# Reading a nanobody interface on a TF-B3 domain-containing protein

The target is a TF-B3 domain-containing protein from Malvoideae, possibly a single domain of it: MFNNNAGKKTKPEFKEEDGDGEWESELKLPKLKITKKHKPTCPTPTPDLSDRFKQHIFQNMGGSGLVLVIQKALFFSDINPTASRLSIPLSQVKTHEFLKKTEADDLANQSPMQVCLLDPSMEKTTMTLNRWEMGKTSLYVMTESWNSVVKNNRLKKGDIVQLWSFRVDSNLCFALVRV

The starting binder is a nanobody (VHH): EVQLLESGGGEVQPGGSLRLSCAASGFSISGYVMSWYRQAPGKQREWVSTITPNGETGYAESVKGRFTISRDNAKNTLYLQMSSLRAEDTAVYYCAALRLRRVGSPFDRKFVEDYWGQGTLVTVKP

Folding the sequences together gives this model.
């Protein structure tokens, strides 16, 4: 079990589990069920990441593996300087595949990790990603430099944002964009 | 001498297909972020698509679903498969190779070198 009183990742990025799924394999595909007509009954628009951000991530940062983590309205507590964190409720996360298994286990064991945040102005800030347990609910949170991101980008309560994840080499990064 | 040489351009009807190639010499593309750009007359050069050394791809919204970027490191060649071509795809298409190096923090990069081809013309006629 990855124990984490040390509070940091001492294991190198473990790629062996990364054969996941690829294979291939099963890409073939879900077209077996093409009879489903569906019309979203209550669509919330989830636009794709802009060409400008994609180009920057792929070319200027050498990033890869873009995954939409969450789209949310910013709460007052996200903007309150005293709270000093961005909340990412696990119940609202689109997919947990943005984390490697070891990273998710470390976070669940209260071992935070450093990540890079590319903000709406395309400025990079090092952040700390944690997981908090709050009774029956769990949150990922980004802390340490969040207040400066809020100030520099004039983020406000009610702004709709997306958080996308990607990797630079093996390092976890995020892009925050306004929708 | 380092060179990127595009080929495969030509004239095509709307709805048609073309495959562009970009052959590299003097260096190996395996460590480079490879991209296609295009420039229509009187317009600024615009990004079309990128493929990373690990095979991850990104596309401009205007071409997503119609164009496919790929690389063959053994042949040292980048490809762009274009289908469902439209008049607005008419442009000179350029191949580019970018190499980045980590500088300081694990998230900071600096361009070490970039190479560009001379371009190949794609014309979609009415």
């Amino acid at each position: 079990m990855f124990n984490n009183n040390a509070g940091k990742k001492t294991k190198p990025e473990f790629k062996e589990e990364d054969g996941d799924g690829e294979w291939e394999s099963e890409l073939k595909l879900p077209k077996l069920k093409i009879t489903k007509k569906h019309k979203p009954t209550c669509p919330t628009p989830t636009p794709d990441l802009s060409d400008r951000f994609k180009q920057h991530i792929f070319q200027n940062m050498g990033g890869s593996g873009l995954v939409l983590v969450i789209q949310k309205a910013l709460f007052f507590s996200d903007i309150n300087p005293t709270a000093s964190r961005l909340s990412i409720p696990l119940s609202q996360v689109k997919t947990h595949e943005f984390l490697k298994k070891t990273e998710a286990d470390d976070l669940a064991n209260q071992s935070p990790m450093q990540v890079c945040l590319l903000d709406p102005s395309m400025e990079k800030t090092t952040m700390t990603l944690n997981r908090w347990e709050m009774g029956k609910t769990s949150l990922y949170v980004m802390t340490e430099s969040w207040n400066s991101v809020v100030k520099n980008n004039r983020l406000k309560k009610g702004d709709i944002v997306q958080l996308w994840s990607f990797r630079v080499d093996s390092n976890l990064c995020f892009a925050l964009v306004r929708v | 001498e380092v060179q990127l040489l595009e080929s495969g351009g030509g004239e095509v009807q709307p709805g048609g297909s073309l495959r562009l190639s970009c052959a590299a010499s003097g260096f190996s593309i395996s460590g480079y972020v490879m991209s296609w750009y295009r420039q229509a007359p009187g317009k600024q050069r615009e990004w079309v698509s990128t493929i990373t050394p690990n095979g991850e791809t990104g596309y401009a919204e205007s071409v997503k679903g119609r164009f496919t970027i790929s690389r063959d490191n053994a042949k040292n060649t980048l490809y762009l498969q274009m289908s469902s071509l439209r008049a607005e795809d008419t442009a000179v298409y350029y191949c580019a190779a970018l190499r980045l190096r980590r500088v300081g923090s694990p998230f900071d990069r600096k361009f070490v070198e970039d190479y560009w081809g001379q371009g190949t013309l794609v014309t979609v006629k009415p």

Residues are numbered sequentially along each chain, with no antibody numbering scheme. All structures and binding effects here are model predictions, not experimental measurements.

The site has two parts. A helical stretch of the target, including K54, Q55, F58, Q59, N60 and M61, meets the binder's framework and all three of its binding loops (CDR1, CDR2 and CDR3). A strand surface, including target V115, C116, K124, V168 and C173, meets CDR3, as does the nearby target loop residue D169.

Each mutant is made from the best design so far and compared with it. Swaps always refer to binder positions.

## 1. S28N + R109Y

Binder S28, in CDR1, has no stable contact with the target. R109, in CDR3, lies against target M61 and forms a salt bridge with target D169. When both swaps are applied, binding should weaken, so the starting design stays.

The model cannot place this mutant reliably. Tyrosine has no positive charge to pair with D169, which is a plausible cause, although the two swaps are not separated here.

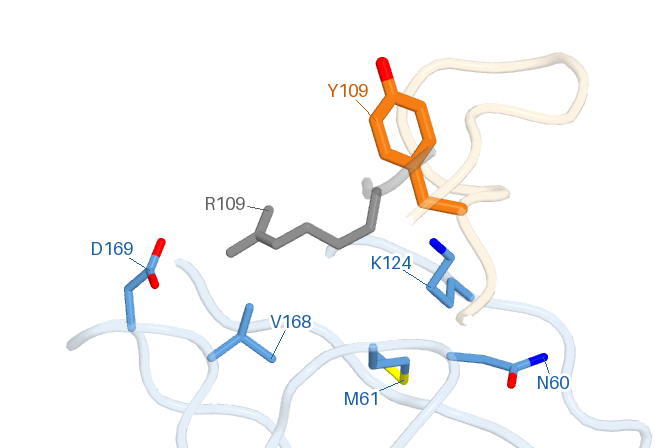
R109Y overlaid on the earlier pose near target M61 and D169, with the old side chain in gray, the new one in orange and target residues in blue. The close-ups each come from a single predicted structure, whose polar contacts are dashed; the discussion ignores those that don't recur across predictions.

## 2. F107W

Binder F107, in CDR3, rests on target V115, C116, N171 and C173 and makes a backbone hydrogen bond to target K124. If it becomes tryptophan, predicted binding goes up sharply. F107W is carried forward.

W107 keeps target V115, C116 and C173 and reaches T126 and V168. The N171 contact and the K124 bond drop out, as does a hydrogen bond from binder T50 to target Q59. The larger indole ring probably covers this mostly nonpolar patch well enough to outweigh those losses.

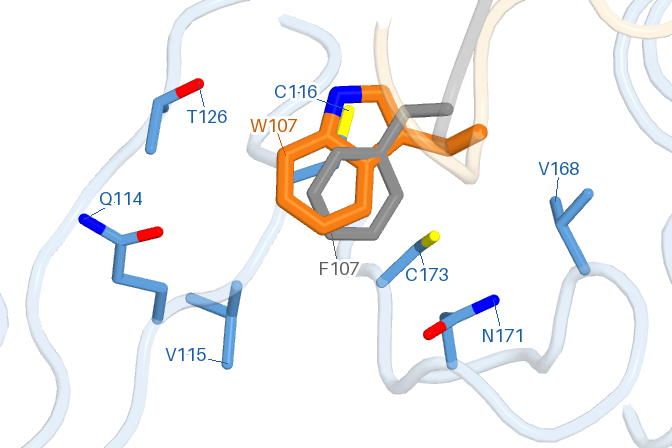
F107W among target V115, C116, T126, V168 and C173.

## 3. R102K + W107L

In CDR3, binder R102 forms a salt bridge with target D169, and W107 covers the strand patch. The predicted outcome of these swaps is a large loss of binding, and neither is kept.

No dependable bound structure emerges. Lysine preserves the charge but has a shorter reach than arginine, while leucine gives up the broad aromatic face. Either change could contribute.

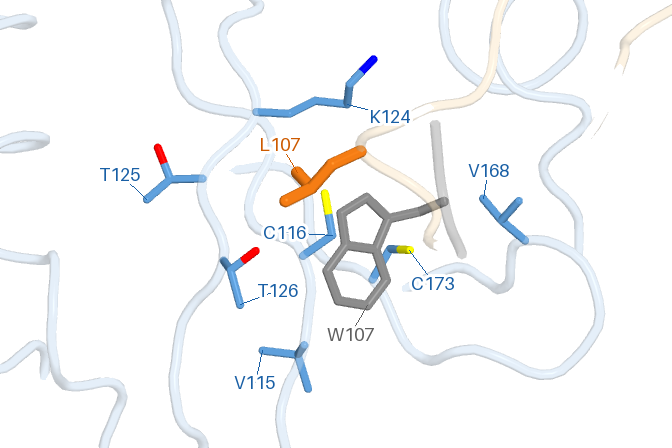
W107L overlaid on the earlier pose, with target V115, C116, T126, V168 and C173.

## 4. R101E + W107F

Binder R101, in CDR3, makes no lasting target contact, whereas W107 touches the strand patch out to target T126 and V168. Adding this pair of swaps should make binding weaker, so the best design so far stands.

E101 also stays out of steady contact. F107 returns to its original partners and lets go of T126 and V168, while binder L98 and L100 lose their packing against target Q59 and N60, respectively. The smaller ring is a likely cause, given mutant 2, but the effect of the charge reversal is unknown.

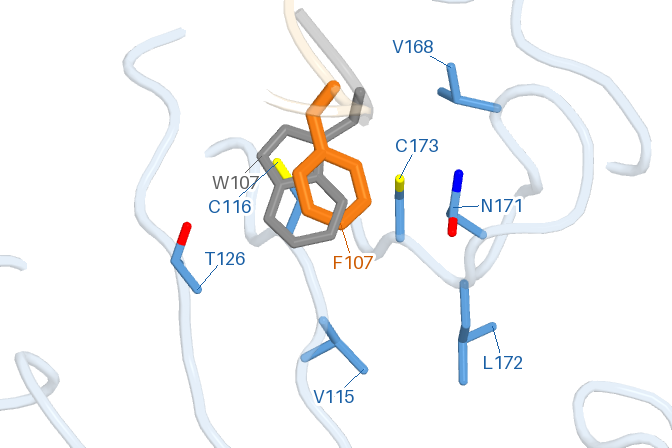
W107F beside target V115, C116, T126, V168, N171 and C173.

## 5. L100I

Binder L100, in CDR3, sits against target N60 and M61. When L100I is applied, binding should weaken greatly. Leucine stays.

I100 only grazes the target from Q59 to G62. Binder L98 loses target Q59, and binder Y59 loses a backbone hydrogen bond to target K54, although binder T50 regains its bond to Q59. The two side chains are the same size, so shape probably matters: isoleucine branches closer to the backbone and may not reach the helix as well.

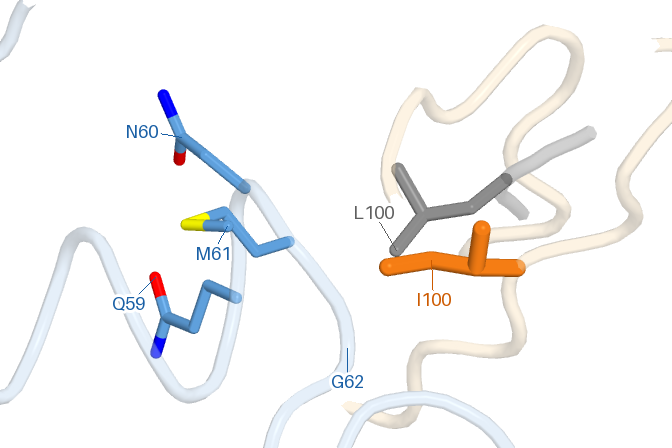
L100I next to target Q59, N60, M61 and G62.

## 6. G31S + W107F

Binder G31, in CDR1, has no consistent partner on the target, and W107 lies on the strands. If both are swapped, predicted binding goes down steeply, and the pair is set aside.

The modelled placement is too uncertain to read contacts from. Shrinking the ring at 107 probably costs something, and serine might restrict a backbone shape that glycine allows, but their shares cannot be assigned.

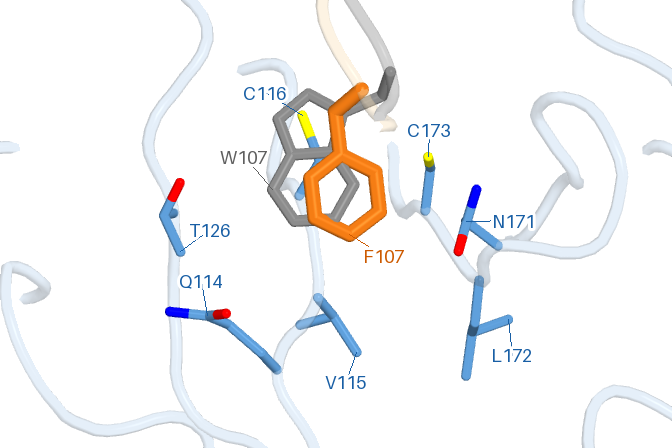
W107F with target V115, C116, T126, N171 and C173.

## 7. F111L

Binder F111, late in CDR3, leans on target N60. The predicted outcome of F111L is an improvement in binding, and it joins F107W in the best design so far.

L111 has no steady target contact, but framework residue Y37 of the binder gains packing against target Q59. The benefit may be indirect, with a smaller side chain letting the binder settle against the helix.

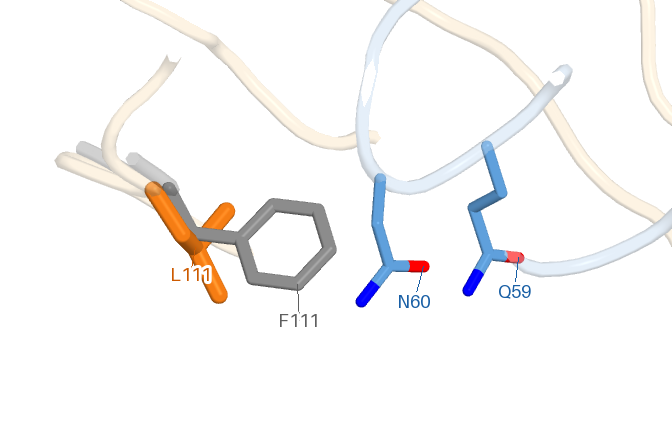
F111L near target Q59 and N60.

## 8. L98V

Binder L98, in CDR3, touches target Q59. Adding L98V should leave binding about the same, and the best design so far is unchanged.

The shorter valine only brushes Q59. Binder T52 gains contact with target F58, while binder E61 loses a salt bridge to target K54. These shifts may offset each other, or the leucine contact may simply be worth little.

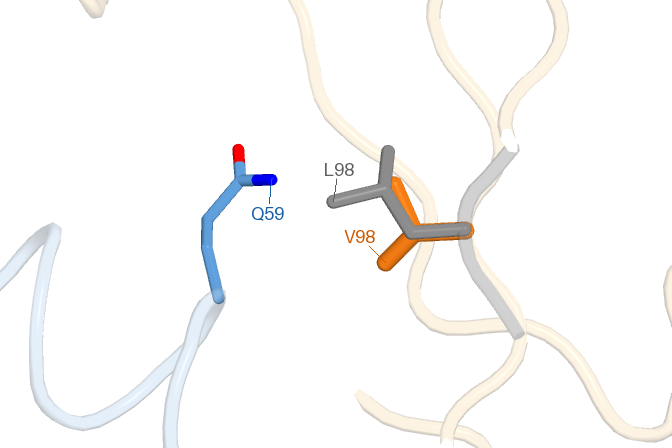
L98V beside target Q59.

## 9. W107Y

In the best design so far, binder W107 contacts target Q114, V115, C116, T126, V168 and C173. When tyrosine replaces it, binding should weaken severely, so the swap is dropped.

The model finds no convincing way to dock this mutant. An aromatic ring alone appears insufficient: tyrosine is smaller than tryptophan and brings a hydroxyl group to a largely nonpolar surface.

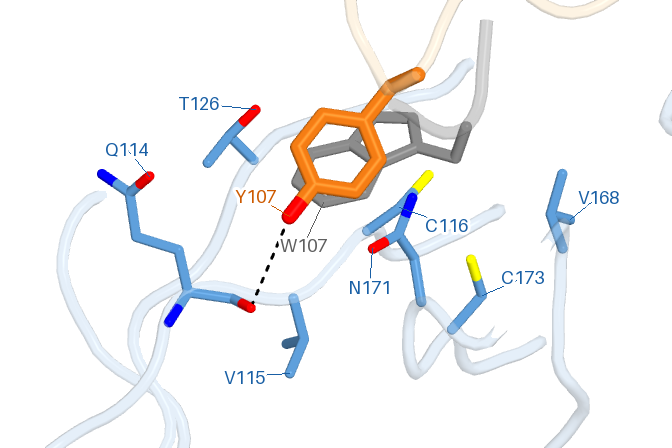
W107Y among target Q114, V115, C116, T126, V168 and C173.

## 10. W107F

Binder W107, spread over the same patch, now changes to phenylalanine with no accompanying swap. Predicted binding goes down a long way, and tryptophan is retained.

F107 recovers target N171 and the backbone bond to K124 but loses Q114, T126 and V168. Contacts shift on the helix too: binder T50 regains its bond to target Q59, but binder Y37 loses packing against Q59, and binder W47 and E61 lose their interactions with target K54. This mirrors mutant 2 and suggests that the ring at 107 affects how the whole binder sits.

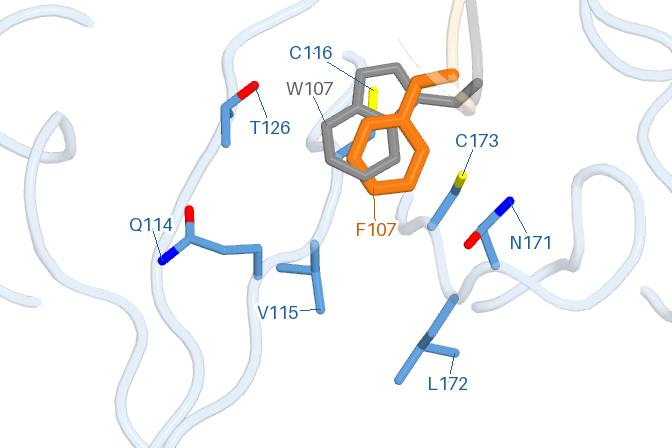
W107F with target Q114, V115, C116, T126, N171 and C173.

## 11. T50I

Binder T50, in CDR2, rests against target F58. The predicted outcome of T50I is a loss of binding, so threonine stays.

I50 touches both F58 and Q59 of the target, and binder T52 and E56 pick up contacts nearby. However, binder S35 loses its hydrogen bond to Q59, and binder Y37 and W47 lose packing against target Q59 and K54, respectively. The bulkier, nonpolar side chain probably disturbs the polar setting around the glutamine.

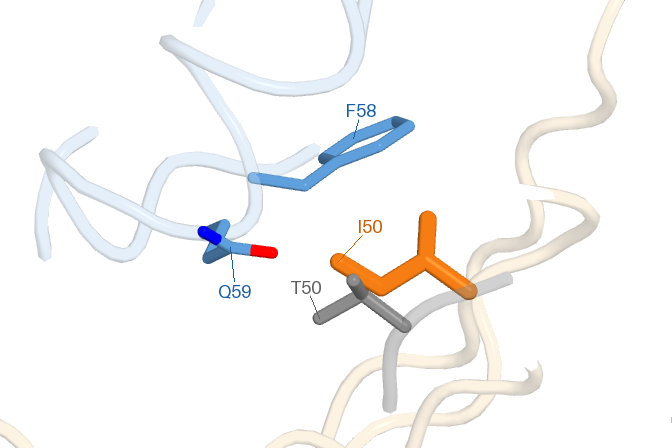
T50I against target F58 and Q59.

## 12. V33K + T50R

Binder V33, in CDR1, contacts target Q59, and T50 contacts target F58. Adding these swaps should make binding much weaker. Neither is carried forward.

The bound arrangement is unresolved in the model. Two long, positively charged side chains may crowd a closely fitted surface near target K54, itself positive, though neither swap is tested alone.

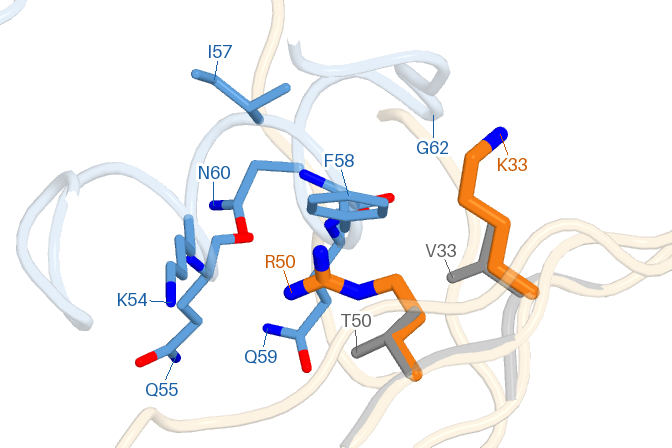
V33K + T50R overlaid on the earlier pose near target K54, Q55, F58 and Q59.

## 13. S35L + W107V

Binder S35, in CDR1, hydrogen-bonds to target Q59, while W107 spans the strand patch. When both swaps are applied, binding should weaken markedly, and the best design so far stands.

L35 touches Q59, but its side chain cannot form the hydrogen bond. V107 contacts target C116, V168, N171 and C173, giving up Q114, V115 and T126. Both parts of the interface change, so the loss may come from either or both.

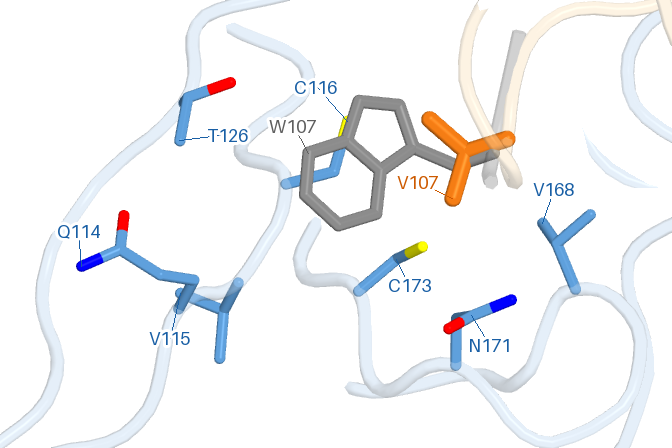
W107V among target V115, C116, T126, V168, N171 and C173.

## 14. R109S

Binder R109 lies along target M61 and pairs with target D169. If it becomes serine, predicted binding falls sharply. Arginine is kept.

The model gives no trustworthy placement. Serine is short and uncharged, so it probably supplies neither the packing nor the salt bridge. This single swap supports the suspicion about position 109 raised by mutant 1.

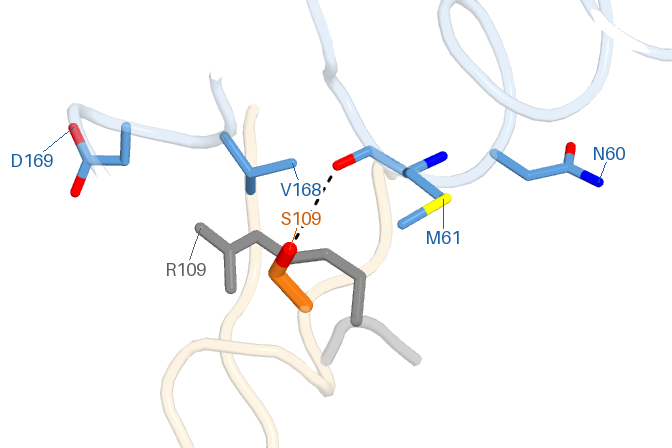
R109S near target N60, M61, V168 and D169.

## 15. W107V

Binder W107, on the target's strands, changes to valine while S35 stays in place. The predicted outcome is a large loss of binding, and the swap is not kept.

No reliable complex is predicted. Valine is probably too small to cover the patch, and this result shows that a large predicted loss like that of mutant 13 does not require S35L.

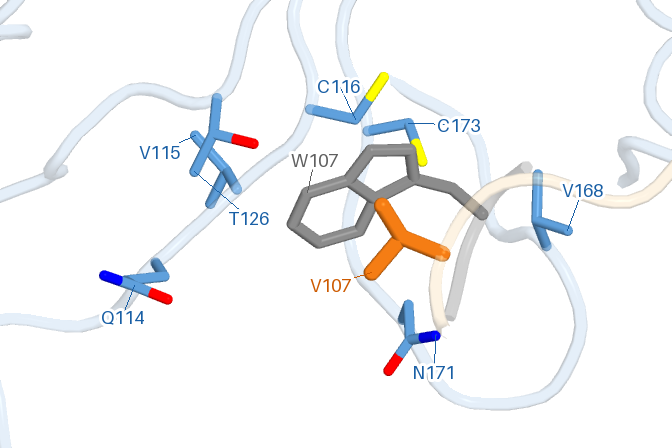
W107V with target Q114, V115, C116, T126, V168 and C173.

## 16. E56G + L98V

Binder E56, in CDR2, touches target loop residue S64, and L98 touches target Q59. Adding this pair should make binding tighter. Both swaps are carried forward.

G56 and V98 make only glancing contact with those partners, while binder T52 gains packing against target G62. Because L98V alone makes little difference in mutant 8, E56G is the likelier source of the gain, alone or together with it. Glycine may let CDR2 fit more closely against the target loop.

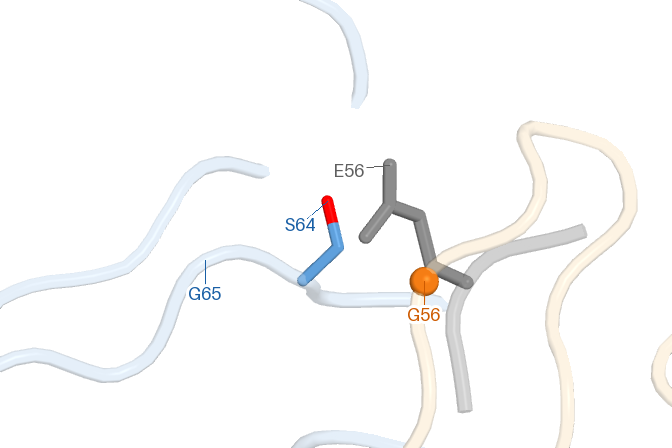
E56G beside target S64 and G65.

## 17. G58L

Binder G58, in CDR2, makes only faint contact with target F58. When G58L is applied, binding should weaken greatly, so glycine stays.

L58 contacts target K54, F58 and L66. Meanwhile binder T52 moves from target G62 to F58, and binder Y37 and L100 lose packing against target Q59 and N60, respectively. The added bulk may act as a wedge, making local contacts at the expense of the wider fit.

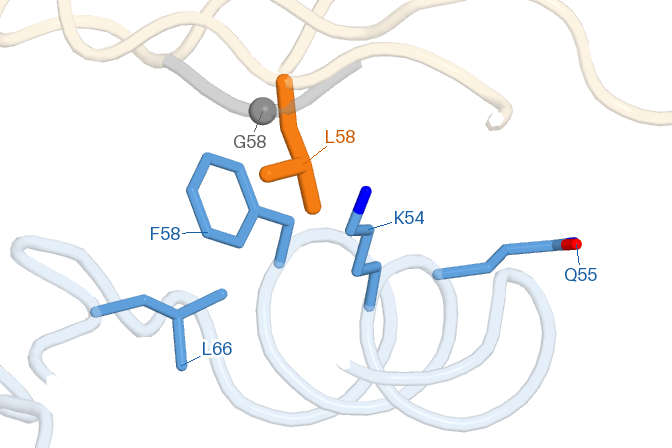
G58L among target K54, Q55, F58 and L66.

## The resulting design and what the target wants

The best design overall is mutant 16, which carries E56G + L98V + F107W + F111L. Its interface is modelled with confidence, and it is predicted to bind far better than the start.

Its sequence is: EVQLLESGGGEVQPGGSLRLSCAASGFSISGYVMSWYRQAPGKQREWVSTITPNGGTGYAESVKGRFTISRDNAKNTLYLQMSSLRAEDTAVYYCAAVRLRRVGSPWDRKLVEDYWGQGTLVTVKP

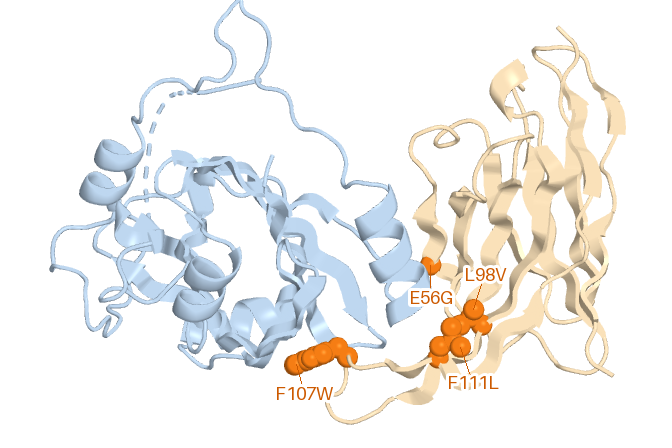
The whole final complex, with the target in pale blue, the binder in pale orange and the side chains that differ from the start as orange spheres.

On the target's strands, the predictions favor a broad aromatic side chain at binder position 107. Tryptophan outperforms phenylalanine, tyrosine and valine, and the mutant containing leucine also fares poorly. Nearby, they favor arginine at binder position 109, which can both lie along target M61 and pair with D169. The final model also has salt bridges from binder D108, K64 and E61 to target K124, D48 and K54, respectively, though no swap tests them.

On the helix, the predictions favor leucine at binder position 100, against target N60 and M61. They also favor keeping small polar residues, binder S35 and T50, around target F58 and Q59. Framework residues Y37 and W47 of the binder complete this face but are never varied.

Elsewhere on the binder, smaller side chains often do well: leucine over phenylalanine at 111, glycine at 58 and probably glycine at 56, while 98 accepts leucine or valine. The predictions argue against shrinking 107, removing the arginine at 109, using isoleucine at 100, or crowding target F58 and Q59 with bulky or positively charged side chains.